A lysine on one strand of the target lies within reach of both chains of an antibody Fv, at a site made of strands, loops and a neighbouring helical face. The target is a ubiquitin-like domain-containing protein from unclassified Candidatus Arthromitus. All structures and binding changes here are computed, not measured.

Target sequence: MVYIQVCIPEKNRIYDFKISTQLNIATLKSLILEAVYNVKYDNEFIRENYLFLSFNDNKKLEDDLTIDDYAIHNGEKFLLI

Starting design: VH: QVQLVQSGAEVKKPGSSVKVSCKASGGTFSNHAISWVRQAPGQGLEWMGWIIRSSGQTNYAQKFQGRVIITADESSNTAYMELNSLKSEDTAVYYCAKGGFASFNNYAIRTLSPFDIWGQGTMVTVSS VL: DIVLTQTPLSLPVSLGDQASISCRSSQSLVDSDGFSTYHWYLQKPGQSPKLLIYKVSNRESGVPDRFSGSGSGTDFTLKISRVEAEDLGVYFCSQNTFDQGTTFGAGTKLELK

Computed backbone of the complex, before any changes:
Amino acid sequence: MVYIQVCIPEKNRIYDFKISTQLNIATLKSLILEAVYNVKYDNEFIRENYLFLSFNDNKKLEDDLTIDDYAIHNGEKFLLI
Amino acid sequence: QVQLVQSGAEVKKPGSSVKVSCKASGGTFSNHAISWVRQAPGQGLEWMGWIIRSSGQTNYAQKFQGRVIITADESSNTAYMELNSLKSEDTAVYYCAKGGFASFNNYAIRTLSPFDIWGQGTMVTVSS
Amino acid sequence: DIVLTQTPLSLPVSLGDQASISCRSSQSLVDSDGFSTYHWYLQKPGQSPKLLIYKVSNRESGVPDRFSGSGSGTDFTLKISRVEAEDLGVYFCSQNTFDQGTTFGAGTKLELK
């Protein structure tokens, strides 16, 4: 498990999550969106409408890679836009 | 649009039990906790516990361990709080609220949240 | 166990006054990963509590900007820059954790002098 912060500008809020490091980014986006919007979106909609970026350098995290692949530390901040 | 609607007021005798219902409408948030919070007359707020309806997982405040049972019926989108062995000091308004905790995909993701939606409250009076 | 101490317990004001309410946690307690969050609620007479401020300083939608929250560590403050009649009621702070659930302060009654 790792603790992250996710800024969602569309909601004008920052959300805190504890997440499994085994999740791929596509699944992570889906679960965050379900937590925030209370709706299950399909994967194609999410891929077309949302990017998951590192907050500090705006680098896109790739959908098929995992949290482990990026060596993410506790307290790291991301954008979901 | 999202609402929590609670069952009506109850008058109970000491030693009995009460079961209060909380029906959610206007959205799908079965992975978000429904918490129970009580308030004795003229007193503050006291968190009792929560349930995640999608998994049935509960967390109880230590004070209420062994006396409170929180359950849910996902098909009717309703949570329940049962308090056993009632005493006069259990006289209070009992609220349900959305928040405190959320968990998804068998705990693959978890979050804390404030209580952003509250039920109207249910007065439970315990008197002989 | 976490204890939240609110001061004052009663705050008499005149309309237009600035008000300040303090909340102090007995622990800067975080779960096993070092995390917890703090919130503020208002309960008006005869009503359910309503969320005002979440995560220390963030106003909930529809909350007027005369409300502000601040703090760090174990000490947190709610300020009202100009009290209006609709602000009267009881204010509660809370602390959420993953492991221990939610704790509330005892409340601060904001009332007219």
């Amino acid at each position: 498990m790792v603790y992250i912060q996710v800024c969602i500008p569309e909601k004008n809020r920052i959300y805190d999550f504890k997440i499994s490091t085994q999740l791929n980014i596509a699944t992570l986006k889906s679960l965050i969106l379900e937590a925030v919007y209370n709706v299950k979106y399909d994967n194609e909609f999410i891929r077309e409408n949302y990017l998951f970026l590192s907050f500090n350098d705006n680098k896109k995290l790739e959908d098929d890679l995992t949290i482990d692949d990026y060596a993410i530390h506790n307290g790291e901040k991301f954008l979901l836009i | 649009q999202v609402q929590l609607v609670q069952s009506g007021a109850e008058v109970k005798k000491p030693g009995s039990s009460v079961k209060v219902s909380c029906k959610a409408s206007g959205g799908t948030f079965s992975n978000h906790a429904i918490s129970w919070v009580r308030q004795a007359p003229g007193q503050g707020l006291e968190w009792m516990g929560w349930i995640i309806r999608s998994s049935g997982q509960t967390n109880y405040a230590q004070k209420f361990q062994g006396r409170v049972i929180i359950t849910a019926d996902e098909s009717s989108n309703t949570a329940y709080m049962e308090l056993n062995s009632l005493k006069s000091e259990d006289t209070a308004v009992y609220y349900c609220a959305k928040g405190g905790f959320a968990s998804f995909n068998n705990y693959a993701i978890r979050t804390l949240s404030p209580f952003d939606i509250w039920g109207q409250g249910t007065m439970v009076t315990v008197s002989s | 166990d976490i204890v939240l101490t609110q001061t004052p317990l009663s705050l008499p004001v005149s309309l237009g006054d600035q008000a300040s309410i303090s909340c102090r946690s007995s622990q800067s307690l975080v779960d096993s990963d070092g995390f917890s969050t703090y919130h503020w609620y208002l309960q008006k007479p005869g009503q359910s509590p309503k969320l005002l401020i979440y995560k220390v300083s963030n106003r909930e939608s529809g909350v007027p900007d005369r409300f502000s929250g601040s703090g760090s560590g174990t000490d947190f403050t709610l300020k009202i820059s100009r009290v209006e009649a609709e602000d009267l009621g009881v204010y509660f702070c809370s602390q959420n954790t993953f492991d221990q659930g939610t704790t509330f302060g005892a409340g601060t009654k904001l009332e007219l002098k």

Numbering is sequential along each chain. Each mutant is compared with the baseline, the best design so far.

Does binding rise after heavy Thr28 to Asn? No, it is predicted to stay flat. Both small polar residues only graze target Asn38 from CDR-H1, so little changes.

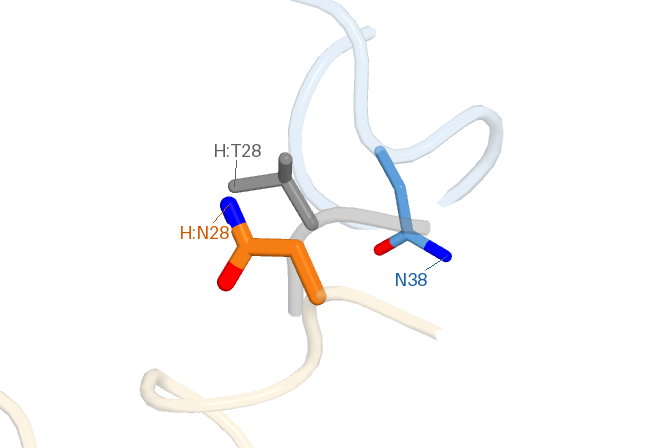
Heavy Thr28 to Asn beside target Asn38, with the old side chain gray, the new one orange and target residues blue. Dashes in these pictures mark polar contacts in a single prediction; some don't hold up in repeat predictions, and the text doesn't count them.

Is heavy Arg110 to Lys a gain, a loss or a wash? A predicted wash. This CDR-H3 residue keeps its packing on target Met1 and its backbone hydrogen bond with target Lys18. Packing on Lys18 goes, but so does the close approach of like charges, perhaps cancelling out.

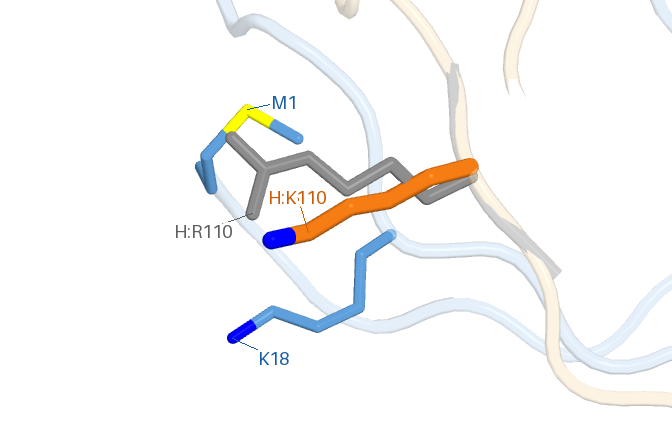
Heavy Arg110 to Lys, with target Met1 and Lys18.

What is the impact of heavy Thr28 to Leu, heavy Ile109 to Glu and light Phe35 to Val? Predicted binding strength drops sharply. The mutant cannot be placed reliably, so its contacts are unknown. Ile109 normally nestles among target Phe17, Ile19, Leu31 and Ile32, a hydrophobic patch unlikely to welcome a charge. Valine also removes the ring lying on target Tyr3 and Asp16, so the cause may be shared.

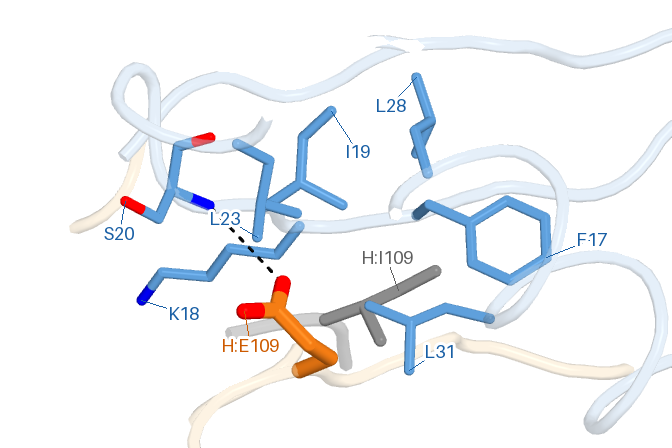
Heavy Ile109 to Glu, with target Phe17, Ile19, Leu31 and nearby residues.

Does light Asp33 to Glu damage binding? It doesn't; modelled binding is stable. In CDR-L1, packing and a salt bridge with target Lys18 give way to a hydrogen bond involving backbone. Light Lys55 gains packing on target Ile14 and Asp16, which may compensate.

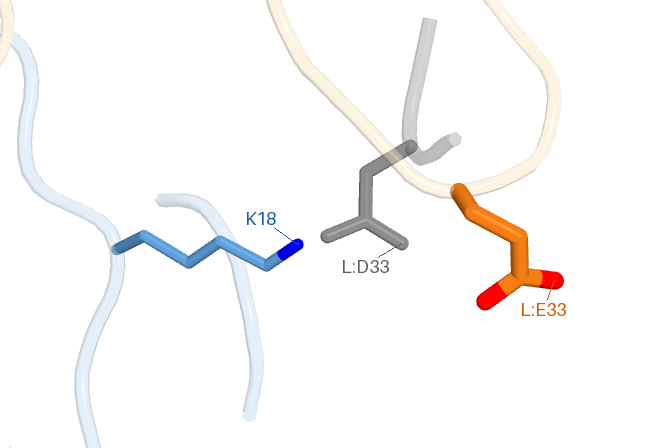
Light Asp33 to Glu, with target Lys18.

How does binding shift with heavy Ile109 to His, heavy Arg110 to Ile and light Ser32 to Phe? It shifts far downward in the prediction, with no trustworthy bound structure. A polar ring probably suits the hydrophobic patch around heavy 109 poorly, though the other edits, both at residues touching target Lys18, could contribute.

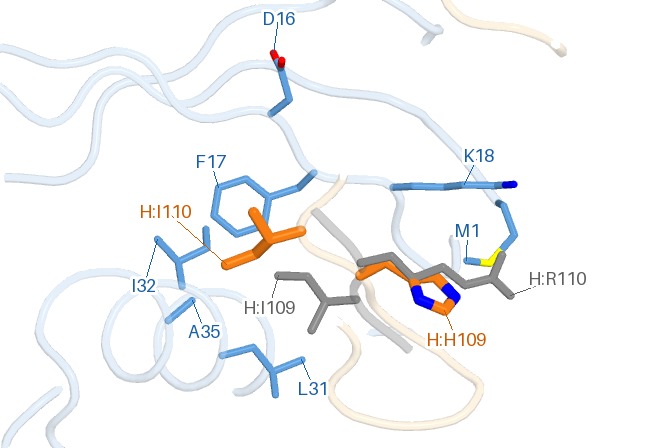
Heavy Ile109 to His and Arg110 to Ile, with target residues including Phe17, Lys18 and Leu31.

Should we expect improvement from light Lys55 to Asn with light Glu60 to Lys? No, expect a decline. In the baseline, these CDR-L2 residues form salt bridges with target Asp16 and Arg13 respectively. The mutant's placement is uncertain, but neutralizing one partner and reversing the other plausibly spoils the charge match.

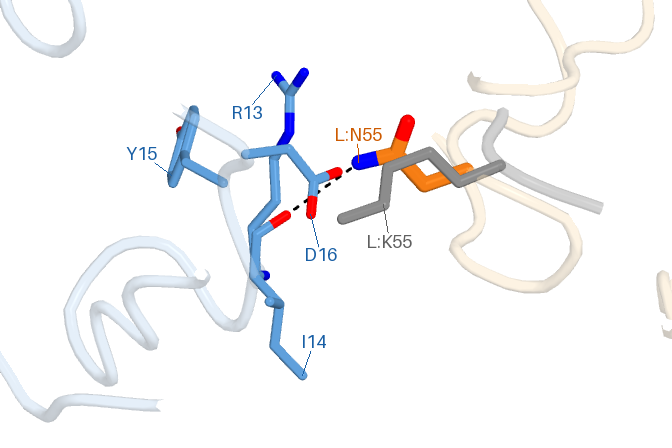
Light Lys55 to Asn, with target Arg13 through Asp16.

Does binding rise after light Thr37 to Ile? No, it is computed to hold level. A glancing contact from CDR-L1 to target Asp16 becomes closer packing, but a hydrocarbon may have little to offer an acid.

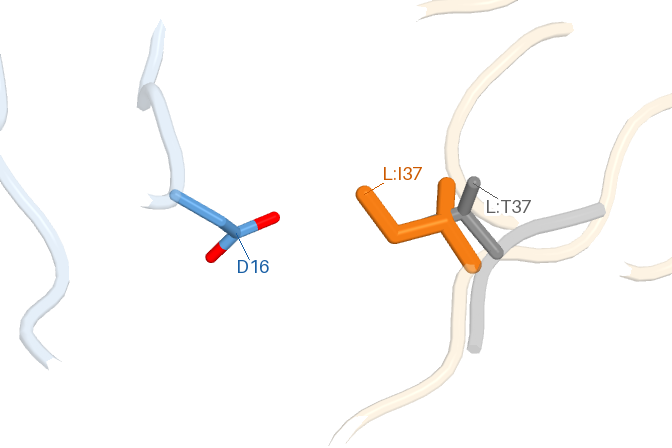
Light Thr37 to Ile, with target Asp16.

Heavy Arg110 to Glu with light Gln100 to Arg: gain, loss or wash? A predicted gain, and this becomes the baseline. Glu110 keeps the backbone bond and packing with target Lys18, though not the packing on Met1, and light Asp33 stops packing on Lys18. An acid should suit that lysine better than arginine does, although no salt bridge appears. Light 100, in CDR-L3, has no lasting target contact before or after, but neither edit is tested alone.

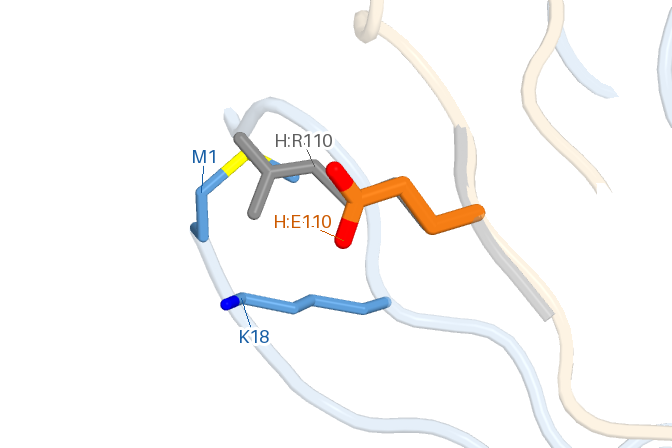
Heavy Arg110 to Glu, with target Met1 and Lys18.

What is the impact of light Ser32 to Ile with light Lys55 to Trp? Predicted binding strength decreases. Position 32 loses a faint contact with target Tyr3. Trp55 lies against target Ile14 and Asp16 but cannot form the salt bridge, the likelier cost.

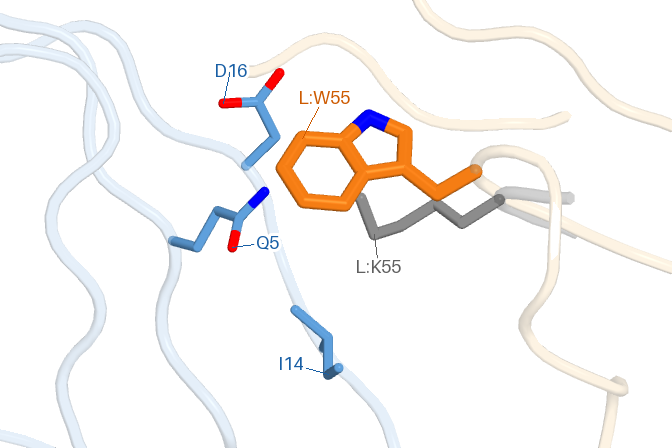
Light Lys55 to Trp, with target Gln5, Ile14 and Asp16.

Do heavy Phe104 to Tyr and heavy Glu110 to Tyr damage binding? They do; modelled binding suffers badly. Tyr104 adds a hydrogen bond to the backbone of target Ala35 but stops packing on Glu34 of that helix. Tyr110 keeps the backbone bond and packs on target Met1 and Lys18, yet gives up the negative charge. Either may matter, and the contacts don't explain so large a drop.

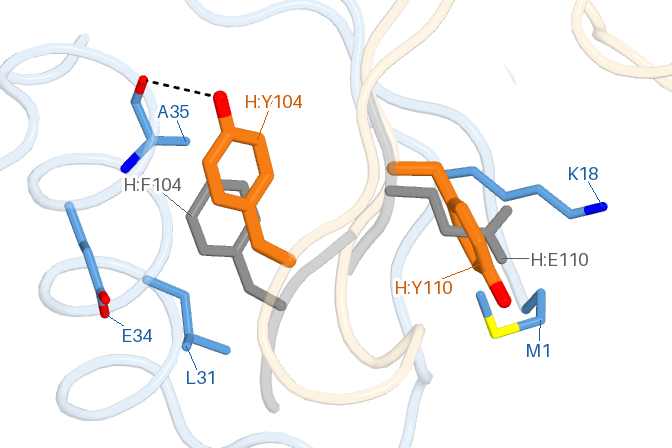
Heavy Phe104 to Tyr and Glu110 to Tyr, with target Met1, Lys18, Leu31, Glu34 and Ala35.

How does binding shift with heavy Glu110 to Arg, light Asp33 to Asn and light Phe98 to Leu? It is predicted to shift downward. A positive charge returns beside target Lys18, Leu98 scarcely reaches that lysine where the ring packed on it, and Asn33 loses a hydrogen bond to target Tyr3. Heavy Ile109 also slips off target Ile32. New contacts from heavy Thr28 and Phe29 to target Asn38 apparently don't make up for these changes.

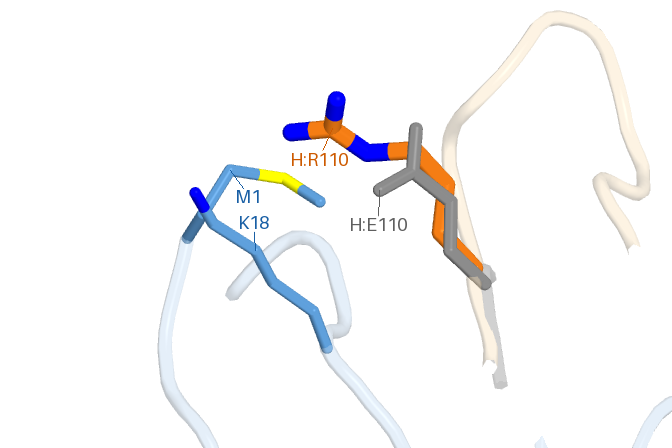
Heavy Glu110 to Arg, with target Met1 and Lys18.

Should we expect improvement from heavy Tyr107 to Gln with light Phe98 to Trp? No, expect no meaningful change. Heavy 107 only brushes target Met1 either way. The larger ring in CDR-L3 still covers target Lys18 and also reaches Phe17, without evident benefit.

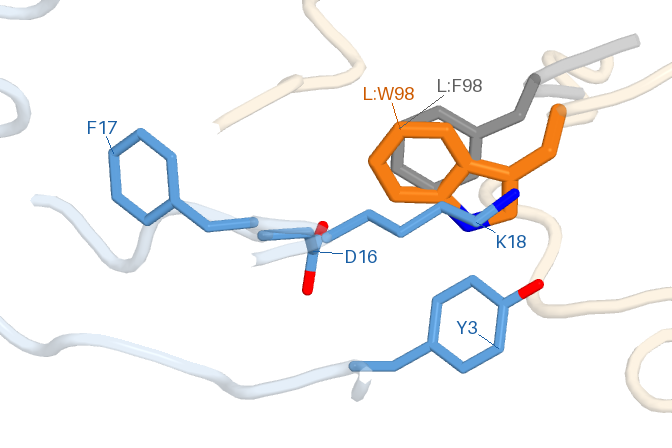
Light Phe98 to Trp, with target Tyr3, Asp16, Phe17 and Lys18.

Does binding rise after light Lys55 to Trp alone? No, it is predicted to fall. Tryptophan rests on target Asp16 but loses the salt bridge and the packing on Ile14. This edit suffices for a decline, suggesting that charge serves better than bulk here.

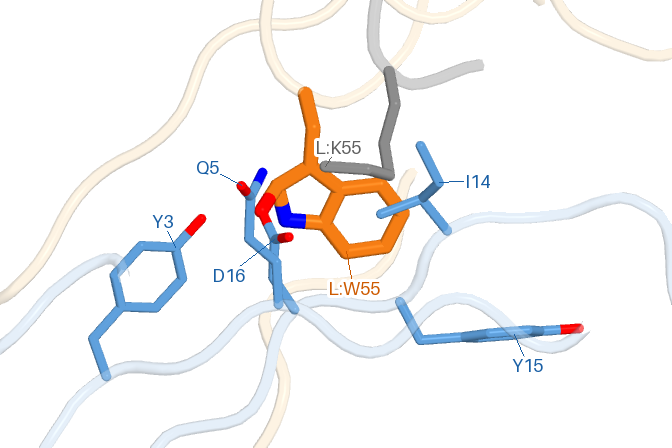
Light Lys55 to Trp, with target Ile14, Asp16 and nearby residues.

Heavy Asn105 to Gly, light Gly34 to Thr and light Phe35 to Tyr: gain, loss or wash? A computed gain, and all are carried into the baseline. Gly105 largely withdraws from target Leu31, Thr34 loses a slight contact with target Tyr3, and heavy Glu110 now packs on target Met1. Tyr35 keeps the packing on target Tyr3 and Asp16, with a hydroxyl that could suit these polar neighbours. The contacts don't single out a cause.

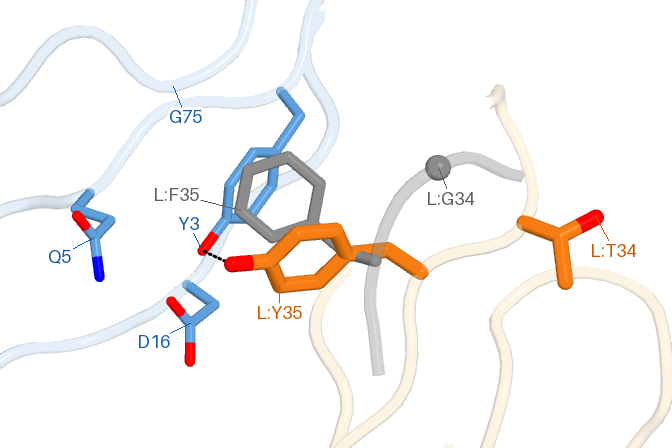
Light Gly34 to Thr and Phe35 to Tyr, with target Tyr3, Gln5, Asp16 and Gly75.

What is the impact of heavy Thr111 to Leu? Predicted binding strength increases greatly, making this the baseline. Threonine hydrogen-bonds to the backbone of target Asp16 and packs on Phe17. Leucine packs on both Tyr15 and Phe17, while heavy Leu112 takes up a backbone bond with Asp16. Leucine thus seems to cover more aromatic surface without leaving that backbone unpaired. Heavy His32 also gains a bond to the backbone of target Ala35, and light Tyr54 leaves its bond with target Arg13 to replace light Lys55 at the backbone of Ile14.

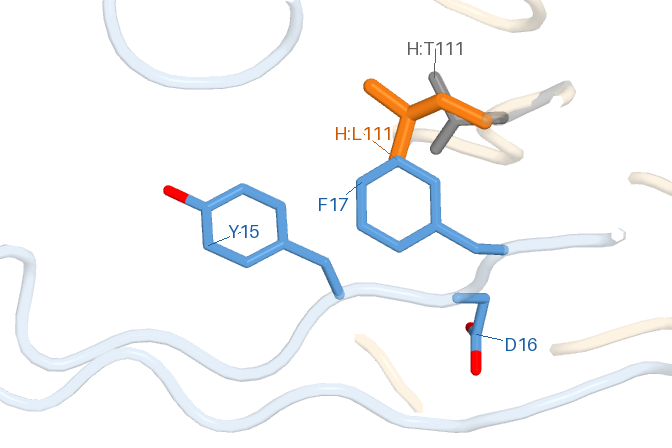
Heavy Thr111 to Leu, with target Tyr15, Asp16 and Phe17.

Does heavy Leu111 to Phe damage binding? It does; predicted binding suffers severely. The ring still packs on target Tyr15 and Phe17, but light Tyr54 and Lys55 lose their contacts with target Ile14, and Lys55 its hydrogen bond to Gln5. The bulkier side chain may push the light chain out of position.

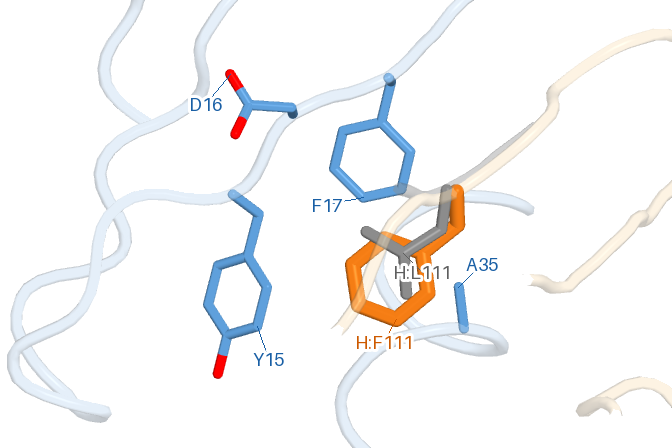
Heavy Leu111 to Phe, with target Tyr15, Asp16, Phe17 and Ala35.

How does binding shift with light Ser32 to Gln? In the prediction, it doesn't. Serine skims target Asn74, and glutamine skims Lys18 as well, but neither engages firmly.

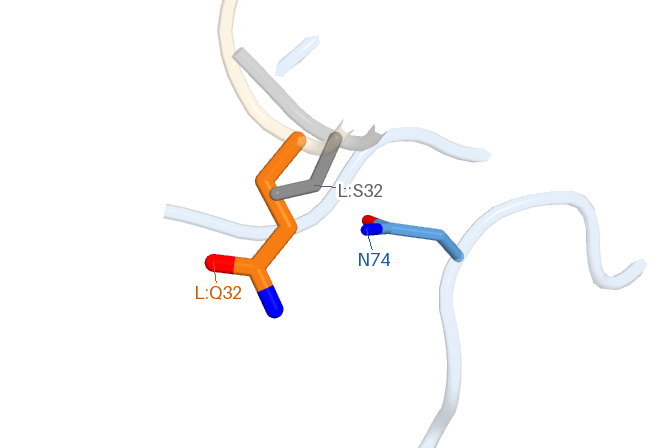
Light Ser32 to Gln, with target Asn74.

The best design overall carries heavy Asn105 to Gly, Arg110 to Glu and Thr111 to Leu, with light Gly34 to Thr, Phe35 to Tyr and Gln100 to Arg. It is predicted to bind far better than the start, through a confidently modelled interface.

Final design: VH: QVQLVQSGAEVKKPGSSVKVSCKASGGTFSNHAISWVRQAPGQGLEWMGWIIRSSGQTNYAQKFQGRVIITADESSNTAYMELNSLKSEDTAVYYCAKGGFASFGNYAIELLSPFDIWGQGTMVTVSS VL: DIVLTQTPLSLPVSLGDQASISCRSSQSLVDSDTYSTYHWYLQKPGQSPKLLIYKVSNRESGVPDRFSGSGSGTDFTLKISRVEAEDLGVYFCSQNTFDRGTTFGAGTKLELK

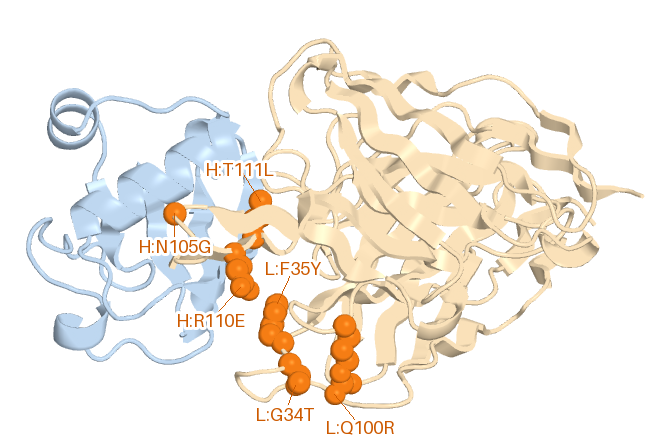
The final complex, with the target pale blue, the binder pale orange and side chains that differ from the start as orange spheres.

The predictions favor a CDR-H3 whose backbone pairs with target Asp16, Lys18 and Ser20 through heavy Leu112, Glu110 and Ala108. Its side chains should be hydrophobic toward the patch between strand and helix: isoleucine at heavy 109, and leucine at heavy 111 against target Tyr15 and Phe17. An acid appears to suit heavy 110, beside target Lys18. Heavy Phe104 rests on target Glu34 and Ala35, while heavy His32 hydrogen-bonds to Ala35 and Asn38.

On the light chain, they favor keeping Lys55 opposite target Asp16, Glu60 opposite Arg13, Tyr54 along Arg13 and Ile14, and an aromatic ring at 98 over Lys18. Light Tyr35 both packs on and hydrogen-bonds to target Tyr3 and Asp16 in the final model. The clearest things to avoid are phenylalanine at heavy 111 and tryptophan at light 55. Charged or polar residues at heavy 109 also look risky, though they appear only alongside other edits.